The binder covers a largely helical surface of a VapC toxin family PIN domain ribonuclease from Acidobacteriota, where hydrophobic side chains lie among acidic and other polar groups. It is a nanobody (VHH), and residues are numbered sequentially along each chain, without an antibody numbering scheme.

Target sequence: MSKWVLDSSAILAALQGEPGAERVEAVIGNSQASAVNIAEVFTKLAEAGQLNKHVLDDFYSLGIEIIDFDTDQARKTAELRPVTKHLGLSLGDRSCLALAMLTKATAVTADGAWKKITFCKVDVIR

Starting nanobody: DVQLVESGGGSVQAGGSLRLSCAASGKTSSIRIMGWFRQAPGKEREGVAAGSRYTGNTYYADSVKGRFTVSLDNAENTVYLQMNSLKPEDTALYYCAAILGLLVGLLLPENVNYWGQGTQVTVSS

A model of the two together, with the target as the first chain:
């Protein structure tokens, strides 16, 4: 069972070599990500004209376990809205946190606003 | 910062071989991908081959598959390009590249973080 759930910003930091990428890299082979967050990552690659078979095959080789977004996750994601409204977290952000809560994993992000979250473990890679 | 120094370029007749090397120095621990681009006169710089220090994956442009081999020496922070069965069309200025991101399939100039100065390869018919 994976101990880390990566949000979109953490994944992109690793893919692009941004500050904090090394912390994501340390856990990436034992990590999960919601399909919602994967859609956000692939959207960024597509916007840049970089979403093709070679890139996808290379991405899949990193070892992130992609988790389908199901009804239990949808409910948890919605339940997180009231307690995260003040942080401005998107649907994708809450999908990541929902998965982390349901699997008792640490959520990994590059977004400093998540430092204020107390209802699950969060690692901000900075 | 990272500095990249290429060597091994030169002139060779068609069908010949050359081996390029590129040593990285400086803050090399962040480098995930080392590889090679080339630019012929009047053409755009294109990716040739690269290897990932992280995944071990490699990338080769279709035009060089089966003829060129990229290899990495992580202990020496060095990437090599073995070029066999050279053709006049391989004539170009060859650049070493270092990329901090993880995906070797993104071997495009806009994704390169550090460039070498280039070494000339000339293949005569």
């Amino acid at each position: 069972m994976s101990k880390w759930v990566l949000d979109s910003s953490a994944i992109l930091a690793a893919l692009q070599g941004e500050p904090g990428a090394e912390r994501v890299e340390a856990v990436i082979g034992n990590s999960q990500a919601s399909a919602v967050n994967i859609a956000e990552v692939f959207t960024k690659l597509a916007e840049a004209g970089q979403l093709n078979k070679h890139v996808l095959d290379d991405f899949y080789s990193l070892g992130i376990e992609i988790i389908d977004f199901d009804t239990d996750q949808a409910r948890k994601t919605a339940e997180l809205r009231p307690v995260t409204k003040h942080l401005g977290l998107s649907l994708g952000d809450r999908s990541c946190l929902a998965l982390a809560m349901l699997t008792k994993a640490t959520a990994v992000t590059a977004d400093g606003a998540w430092k204020k979250i107390t209802f699950c473990k969060v690692d901000v890679i900075r | 910062d990272v500095q990249l120094v290429e060597s091994g370029g030169g002139s060779v007749q068609a069908g010949g071989s050359l081996r390029l090397s590129c040593a990285a120095s400086g803050k090399t621990s962040s480098i995930r991908i080392m590889g090679w681009f080339r630019q012929a006169p009047g053409k755009e710089r294109e990716g040739v081959a690269a290897g990932s220090r992280y995944t071990g994956n490699t990338y080769y442009a279709d035009s060089v598959k089966g003829r060129f081999t990229v290899s990495l020496d992580n202990a020496e922070n060095t990437v090599y390009l073995q070029m066999n069965s050279l053709k006049p069309e391989d004539t170009a200025l060859y650049y070493c590249a270092a990329i901090l991101g993880l995906l070797v399939g993104l071997l495009l100039p806009e994704n390169v973080n550090y460039w070498g100065q280039g070494t000339q390869v000339t293949v005569s018919s």

At the outset, binder CDR3 lays Leu102, Leu103, Leu106 and Leu108 across this surface, while its backbone hydrogen bonds to target Ala14, Leu15 and Asp58. Binder Arg32 in CDR1 forms a salt bridge with target Glu25, and binder Tyr54 and Asn57 add contacts from CDR2. All structures and effects described here come from computational prediction, and none is measured. Each mutant is compared with the parent sequence, meaning the best design up to that point.

## Mutant 1: position 100

There is reason to expect that Leu100 to Arg in CDR3 makes binding neither stronger nor weaker. Either side chain only grazes target Gly17, although binder Leu102 loses its backbone hydrogen bond to target Ala14 in the mutant. The starting design remains the parent sequence.

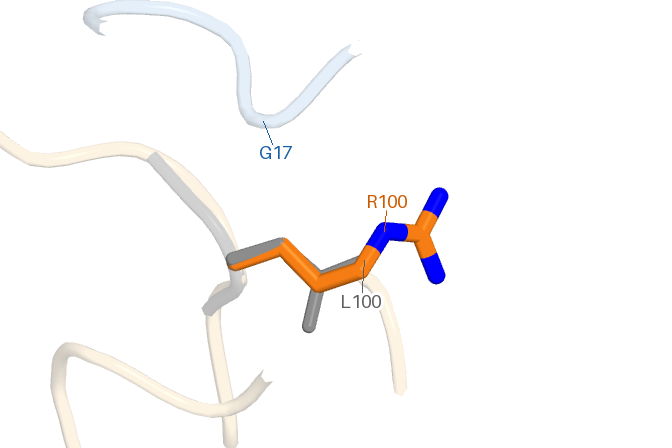
Leu100 to Arg is shown near target Gly17, with the old side chain gray, the new one orange and the target blue. Here and below, any dashes link polar atoms that lie close in one sampled model; a bond that most other predictions lack is treated as absent in the text.

## Mutant 2: positions 32, 54, 101 and 103

In silico, the affinity of the mutant combining Arg32 to Asn, Tyr54 to Glu, Gly101 to Thr and Leu103 to Phe declines sharply. It cannot be placed reliably on the target, so its contacts are unknown. Asparagine lacks the charge for the salt bridge to target Glu25, and glutamate at binder position 54 might repel that same residue. No single cause is isolated, and the set is discarded.

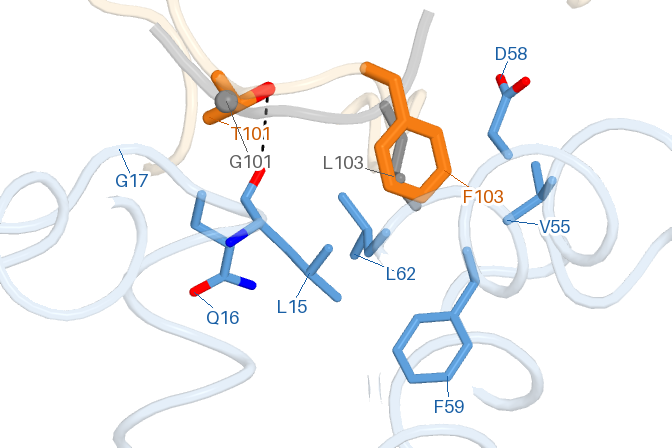
Leu103 to Phe and Gly101 to Thr are shown with target Leu15, Gly17, Asp58, Phe59 and Leu62.

## Mutant 3: positions 55, 102, 106 and 108

After Thr55 to Lys, Leu102 to Met, Leu106 to Ser and Leu108 to Ile, predicted affinity is lower. Binder Lys55 gains a hydrogen bond to the backbone of target Ser61, the methionine reaches target Ile28, and the isoleucine still meets target Gln50. However, the small, polar serine gives up close packing with target Gln50 and Val55, and binder Leu103 loses its packing against target Leu62. The hydrogen bond from binder Tyr54 also shifts along the target backbone from Glu25 to Leu62. The lost packing may outweigh the gains, and the parent sequence stands.

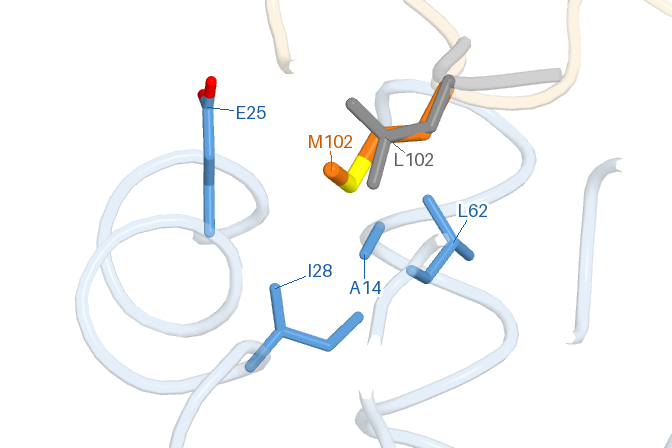
Leu102 to Met is shown with target Ala14, Glu25, Ile28 and Leu62.

## Mutant 4: position 54

There is reason to expect that Tyr54 to Phe in CDR2 makes binding stronger. Removing the hydroxyl removes a hydrogen bond to the backbone of target Glu25, but the ring still rests against target Glu25, Ile28 and Leu62. In this partly hydrophobic setting, the bond may not repay the cost of stripping water from the hydroxyl. Phe54 enters the parent sequence.

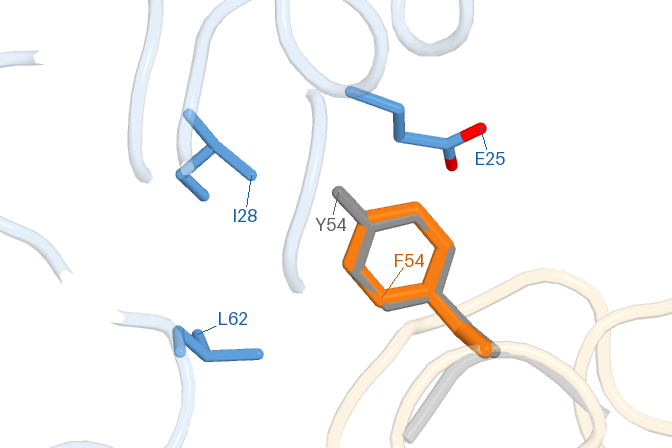
Tyr54 to Phe is shown with target Glu25, Ile28 and Leu62.

## Mutant 5: position 108

In silico, the affinity of the Leu108 to Tyr mutant improves over the parent sequence. This CDR3 residue keeps its packing against target Gln50 and now hydrogen bonds to target Asn52, which suggests that a ring with a polar tip suits these loop amides. Elsewhere, binder Tyr59 meets target His54, and binder Glu110 and Asn111 hydrogen bond to target Gln50. Tyr108 is carried forward.

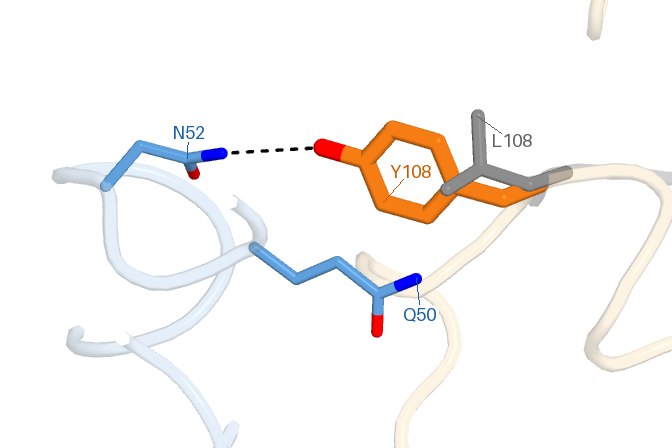
Leu108 to Tyr is shown with target Gln50 and Asn52.

## Mutant 6: positions 32, 100, 102 and 105

After Arg32 to Lys, Leu100 to Arg, Leu102 to Val and Gly105 to Ala, predicted affinity is higher. Binder Lys32 preserves the salt bridge to target Glu25, and binder Arg100 lies against target Gly17 and hydrogen bonds to its backbone. The valine keeps the backbone bond to target Ala14 and adds packing with target Leu15. The alanine retains the backbone bond to target Asp58 and, with its added methyl group, fits against target His54, Val55 and Asp58.

Closer packing is a plausible explanation, particularly as Arg100 alone makes no appreciable difference in mutant 1, but the credit belongs to the combination. All four mutations join the parent sequence.

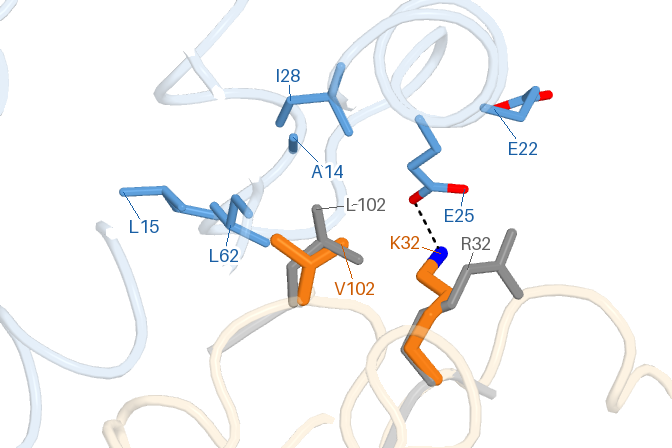
Leu102 to Val and Arg32 to Lys are shown with target Ala14, Leu15, Glu25 and Leu62.

## Mutant 7: position 100

Arg100 to Gln is expected to make binding neither stronger nor weaker. Glutamine loses the hydrogen bond to target Gly17 and only brushes target Gly17 and Glu25, implying that the bond contributes little. The parent sequence keeps Arg100.

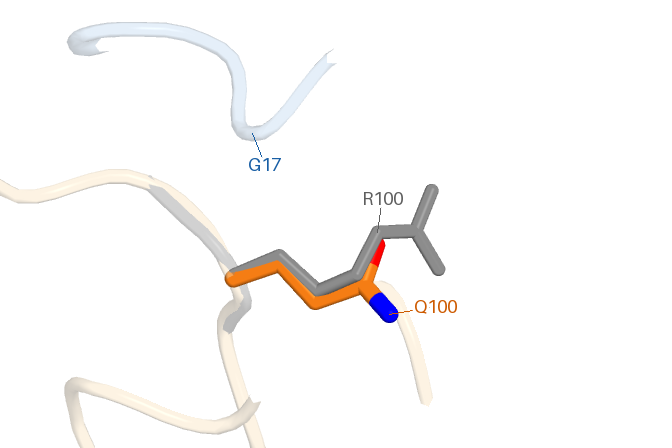
Arg100 to Gln is shown beside target Gly17.

## Mutant 8: position 103

In silico, the affinity of the Leu103 to Gly mutant falls far below that of the parent sequence. This CDR3 leucine sits among target Leu15, Asp58, Phe59 and Leu62, and without it no dependable binding arrangement emerges. Glycine probably leaves this mostly hydrophobic patch unfilled and may also loosen the loop. Leu103 is retained.

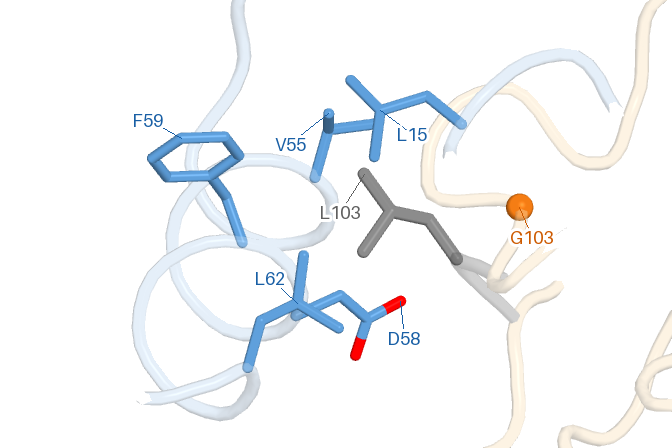
Leu103 to Gly is shown with target Leu15, Val55, Asp58, Phe59 and Leu62.

## Mutant 9: positions 54, 55, 59 and 108

After binder Phe54 to Leu, Thr55 to Val, Tyr59 to Gly and Tyr108 to Leu, modelled affinity is much lower. Binder Leu54 scarcely reaches target Glu25 and loses target Ile28, binder Val55 remains peripheral, and binder Gly59 gives up the contact with target His54. Binder Leu108 still meets target Gln50 but lacks the bond to target Asn52.

Losses spread further, to the hydrogen bonds from binder Asn57 and Arg100 to target Ser61 and Gly17, respectively, and to the packing of binder Leu106 against target Leu45. Removing the aromatic rings together may unsettle the wider interface. None of the mutations is kept.

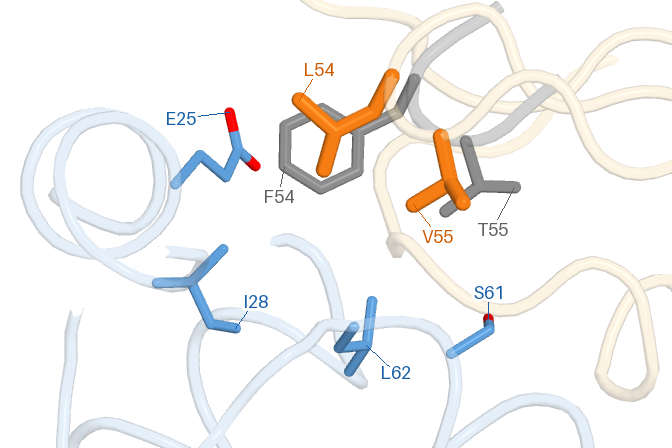
Phe54 to Leu and Thr55 to Val are shown with target Glu25, Ile28, Ser61 and Leu62.

## Mutant 10: positions 54, 101, 106 and 108

There is reason to expect that Phe54 to Asn, Gly101 to Ser, Leu106 to Phe and Tyr108 to Lys together make binding much weaker. The mutant's position on the target is uncertain. It lacks the rings that meet target Ile28 and Gln50, and adds bulk where binder Leu106 fits against target Leu45, Gln50 and Val55. These changes or the loss of glycine could be responsible, and the parent sequence is unchanged.

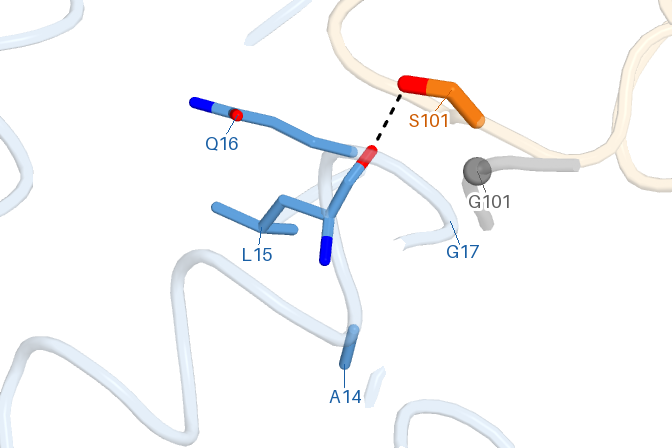
Gly101 to Ser is shown with target Ala14, Leu15, Gln16 and Gly17.

## Mutant 11: position 100

In silico, the affinity of the Arg100 to Asp mutant is on par with the parent sequence. Aspartate trades the hydrogen bond to target Gly17 for glancing contact with target Gly17 and Glu25. Tolerance of a charge reversal argues against an important electrostatic role here. Arg100 stays.

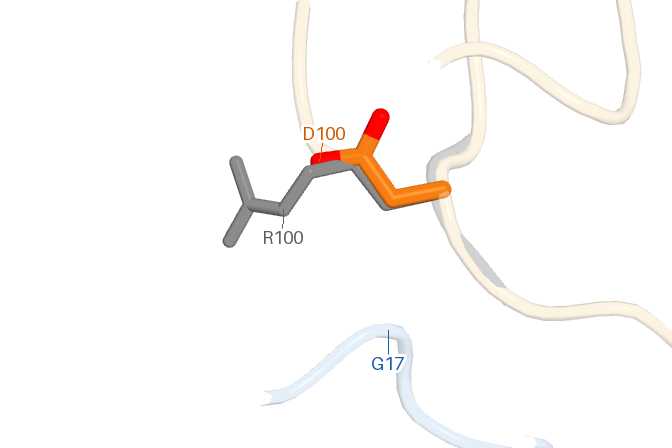
Arg100 to Asp is shown beside target Gly17.

## Mutant 12: position 101

After Gly101 to Asn in CDR3, predicted affinity is much lower. The glycine only skims target Ala14, Leu15, Gln16 and Gly17, and the mutant yields no trustworthy complex, so contacts alone do not explain the result. There may be no room for a side chain, or the loop may need backbone angles that favor glycine. Gly101 is retained.

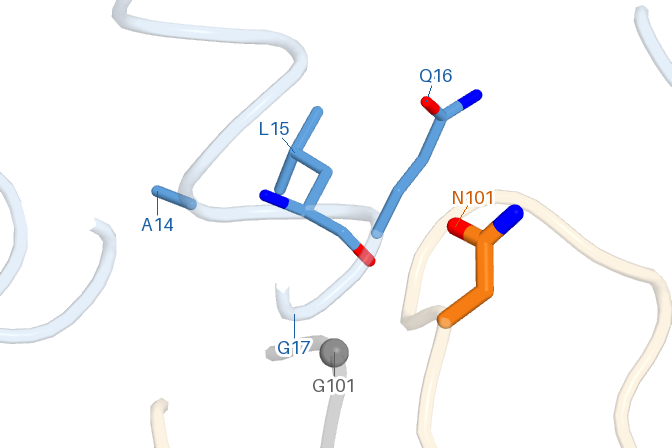
Gly101 to Asn is shown with target Ala14, Leu15, Gln16 and Gly17.

## Mutant 13: position 100

There is reason to expect that Arg100 to Lys leaves binding about as strong as before. Lysine keeps the positive charge and lies against target Gly17 without the hydrogen bond, which again appears dispensable. The parent sequence is unchanged.

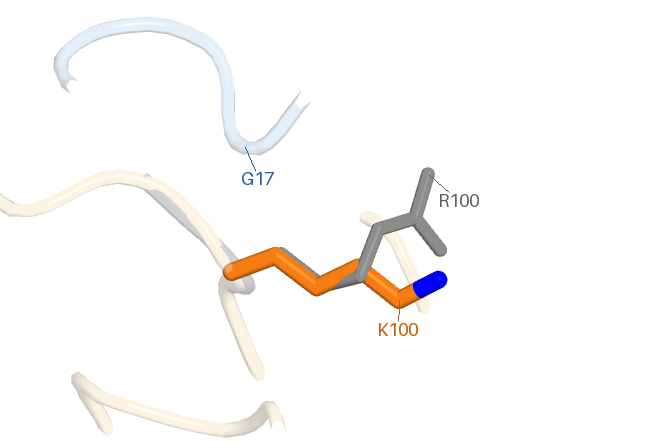
Arg100 to Lys is shown beside target Gly17.

## Mutant 14: position 108

In silico, the affinity of the Tyr108 to Ser mutant declines relative to the parent sequence. Serine hardly reaches target Gln50 and makes no bond to target Asn52, while binder Asn111 loses its bond to target Gln50. Together with the earlier comparison against leucine, this suggests that the site rewards both the ring's packing and a hydroxyl held far from the backbone. Tyr108 stays.

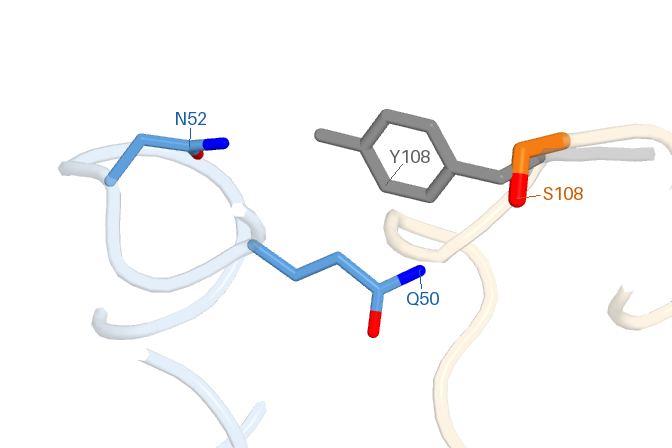
Tyr108 to Ser is shown with target Gln50 and Asn52.

## Mutant 15: position 100

After Arg100 to Asn, computed affinity is essentially the same. The short amide loses the bond to target Gly17 and only lightly touches target Gly17 and Glu25, consistent with a permissive position at the edge of the interface. The mutation is not adopted.

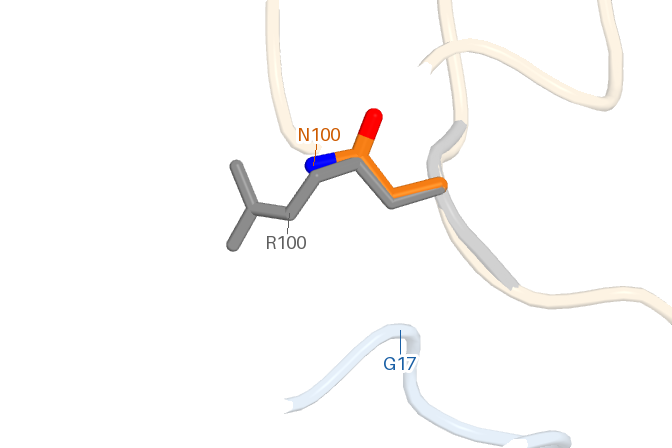
Arg100 to Asn is shown beside target Gly17.

## Mutant 16: position 102

Val102 to Pro is expected to make binding far weaker. In the parent sequence, the valine nestles among target Ala14, Leu15, Glu25 and Leu62 and shares a backbone hydrogen bond with target Ala14. The mutant has no well-defined placement. Proline lacks an amide hydrogen and restricts the backbone, so it plausibly disrupts a pairing that leucine, methionine and valine can all make. Val102 is retained.

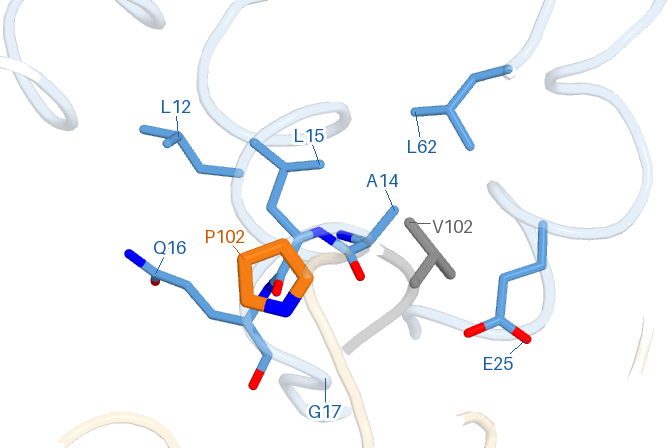
Val102 to Pro is overlaid on the pose of the parent sequence, with target Ala14, Leu15, Glu25 and Leu62.

## Mutant 17: positions 32, 101, 103 and 106

In silico, the affinity of the mutant carrying Lys32 to His, Gly101 to Asn, Leu103 to Glu and Leu106 to Met drops steeply. Its contacts cannot be assigned with confidence. Gly101 to Asn causes a large decline by itself and could suffice here. In addition, glutamate would bring charge to the patch around target Leu15 and Phe59, and the mostly neutral histidine is a poorer partner for target Glu25. The set is discarded.

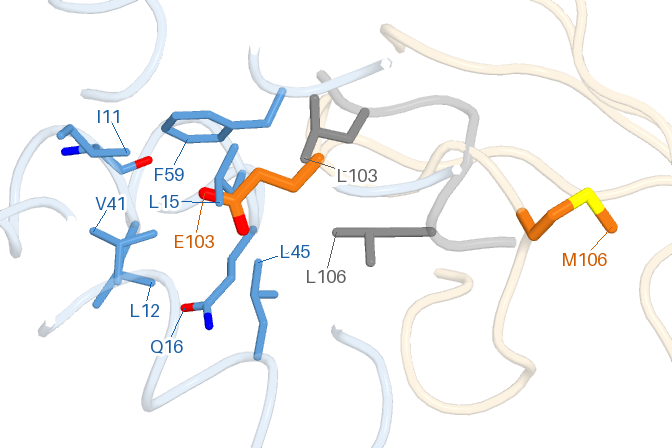
Leu103 to Glu and Leu106 to Met are overlaid on the pose of the parent sequence, with target Leu15, Val41, Leu45 and Phe59.

## Mutant 18: positions 54, 102, 103 and 108

After Phe54 to Tyr, Val102 to Ala, Leu103 to Val and Tyr108 to Val, predicted affinity is far lower. No reliable structure of the complex results. The mutant restores the less favored tyrosine at binder position 54 and shortens CDR3 side chains that meet target Leu15, Phe59, Leu62 and Gln50. Cumulative loss of packing is a reasonable inference, and the parent sequence stands.

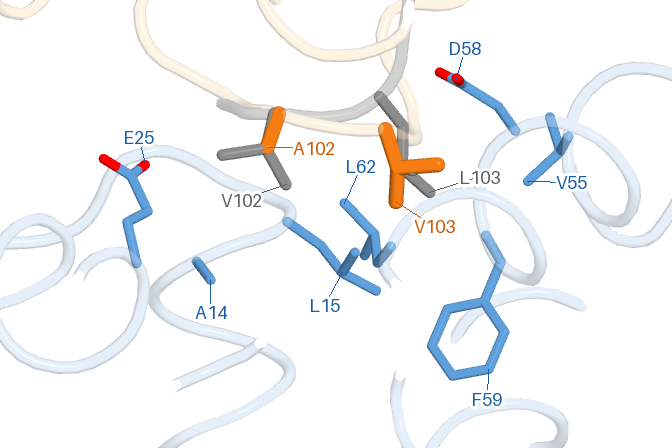
Leu103 to Val and Val102 to Ala are shown with target Ala14, Leu15, Asp58, Phe59 and Leu62.

## The resulting design and the target's preferences

The best design is mutant 6, which carries Arg32 to Lys, Tyr54 to Phe, Leu100 to Arg, Leu102 to Val, Gly105 to Ala and Leu108 to Tyr. Its interface is modelled with confidence, and its predicted binding is far stronger than that of the starting nanobody.

Final sequence: DVQLVESGGGSVQAGGSLRLSCAASGKTSSIKIMGWFRQAPGKEREGVAAGSRFTGNTYYADSVKGRFTVSLDNAENTVYLQMNSLKPEDTALYYCAAIRGVLVALLYPENVNYWGQGTQVTVSS

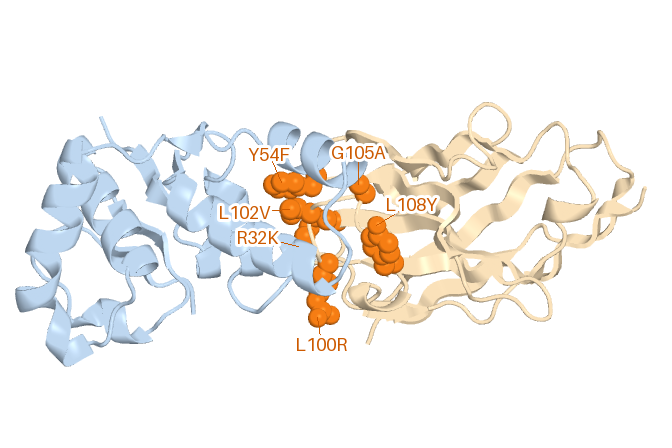
The whole final complex is shown with the target pale blue, the binder pale orange and the side chains that differ from the start as orange spheres.

The predictions favor a closely fitting hydrophobic CDR3. Binder Leu103 covers target Leu15, Phe59 and Leu62, next to a glycine at binder position 101 and a residue at 102 whose backbone can pair with target Ala14. Binder Val102, Ala105 and Leu106 extend the packing, although support for these particular side chains comes mainly from combined mutations. Target Asp58 is met by hydrogen bonds from the CDR3 backbone and binder Asn57.

Around this core, the predictions favor aromatic residues: binder Phe54 against target Glu25 and Ile28, and binder Tyr108 at target Gln50 and Asn52. Arginine or lysine at binder position 32 supplies a salt bridge to target Glu25, though its value is not tested alone, while binder position 100 accepts every side chain tried. The changes to avoid in the binder are a side chain at 101, proline at 102, removal of the leucine side chain at 103, and loss of the ring at 108 or, less certainly, at 54.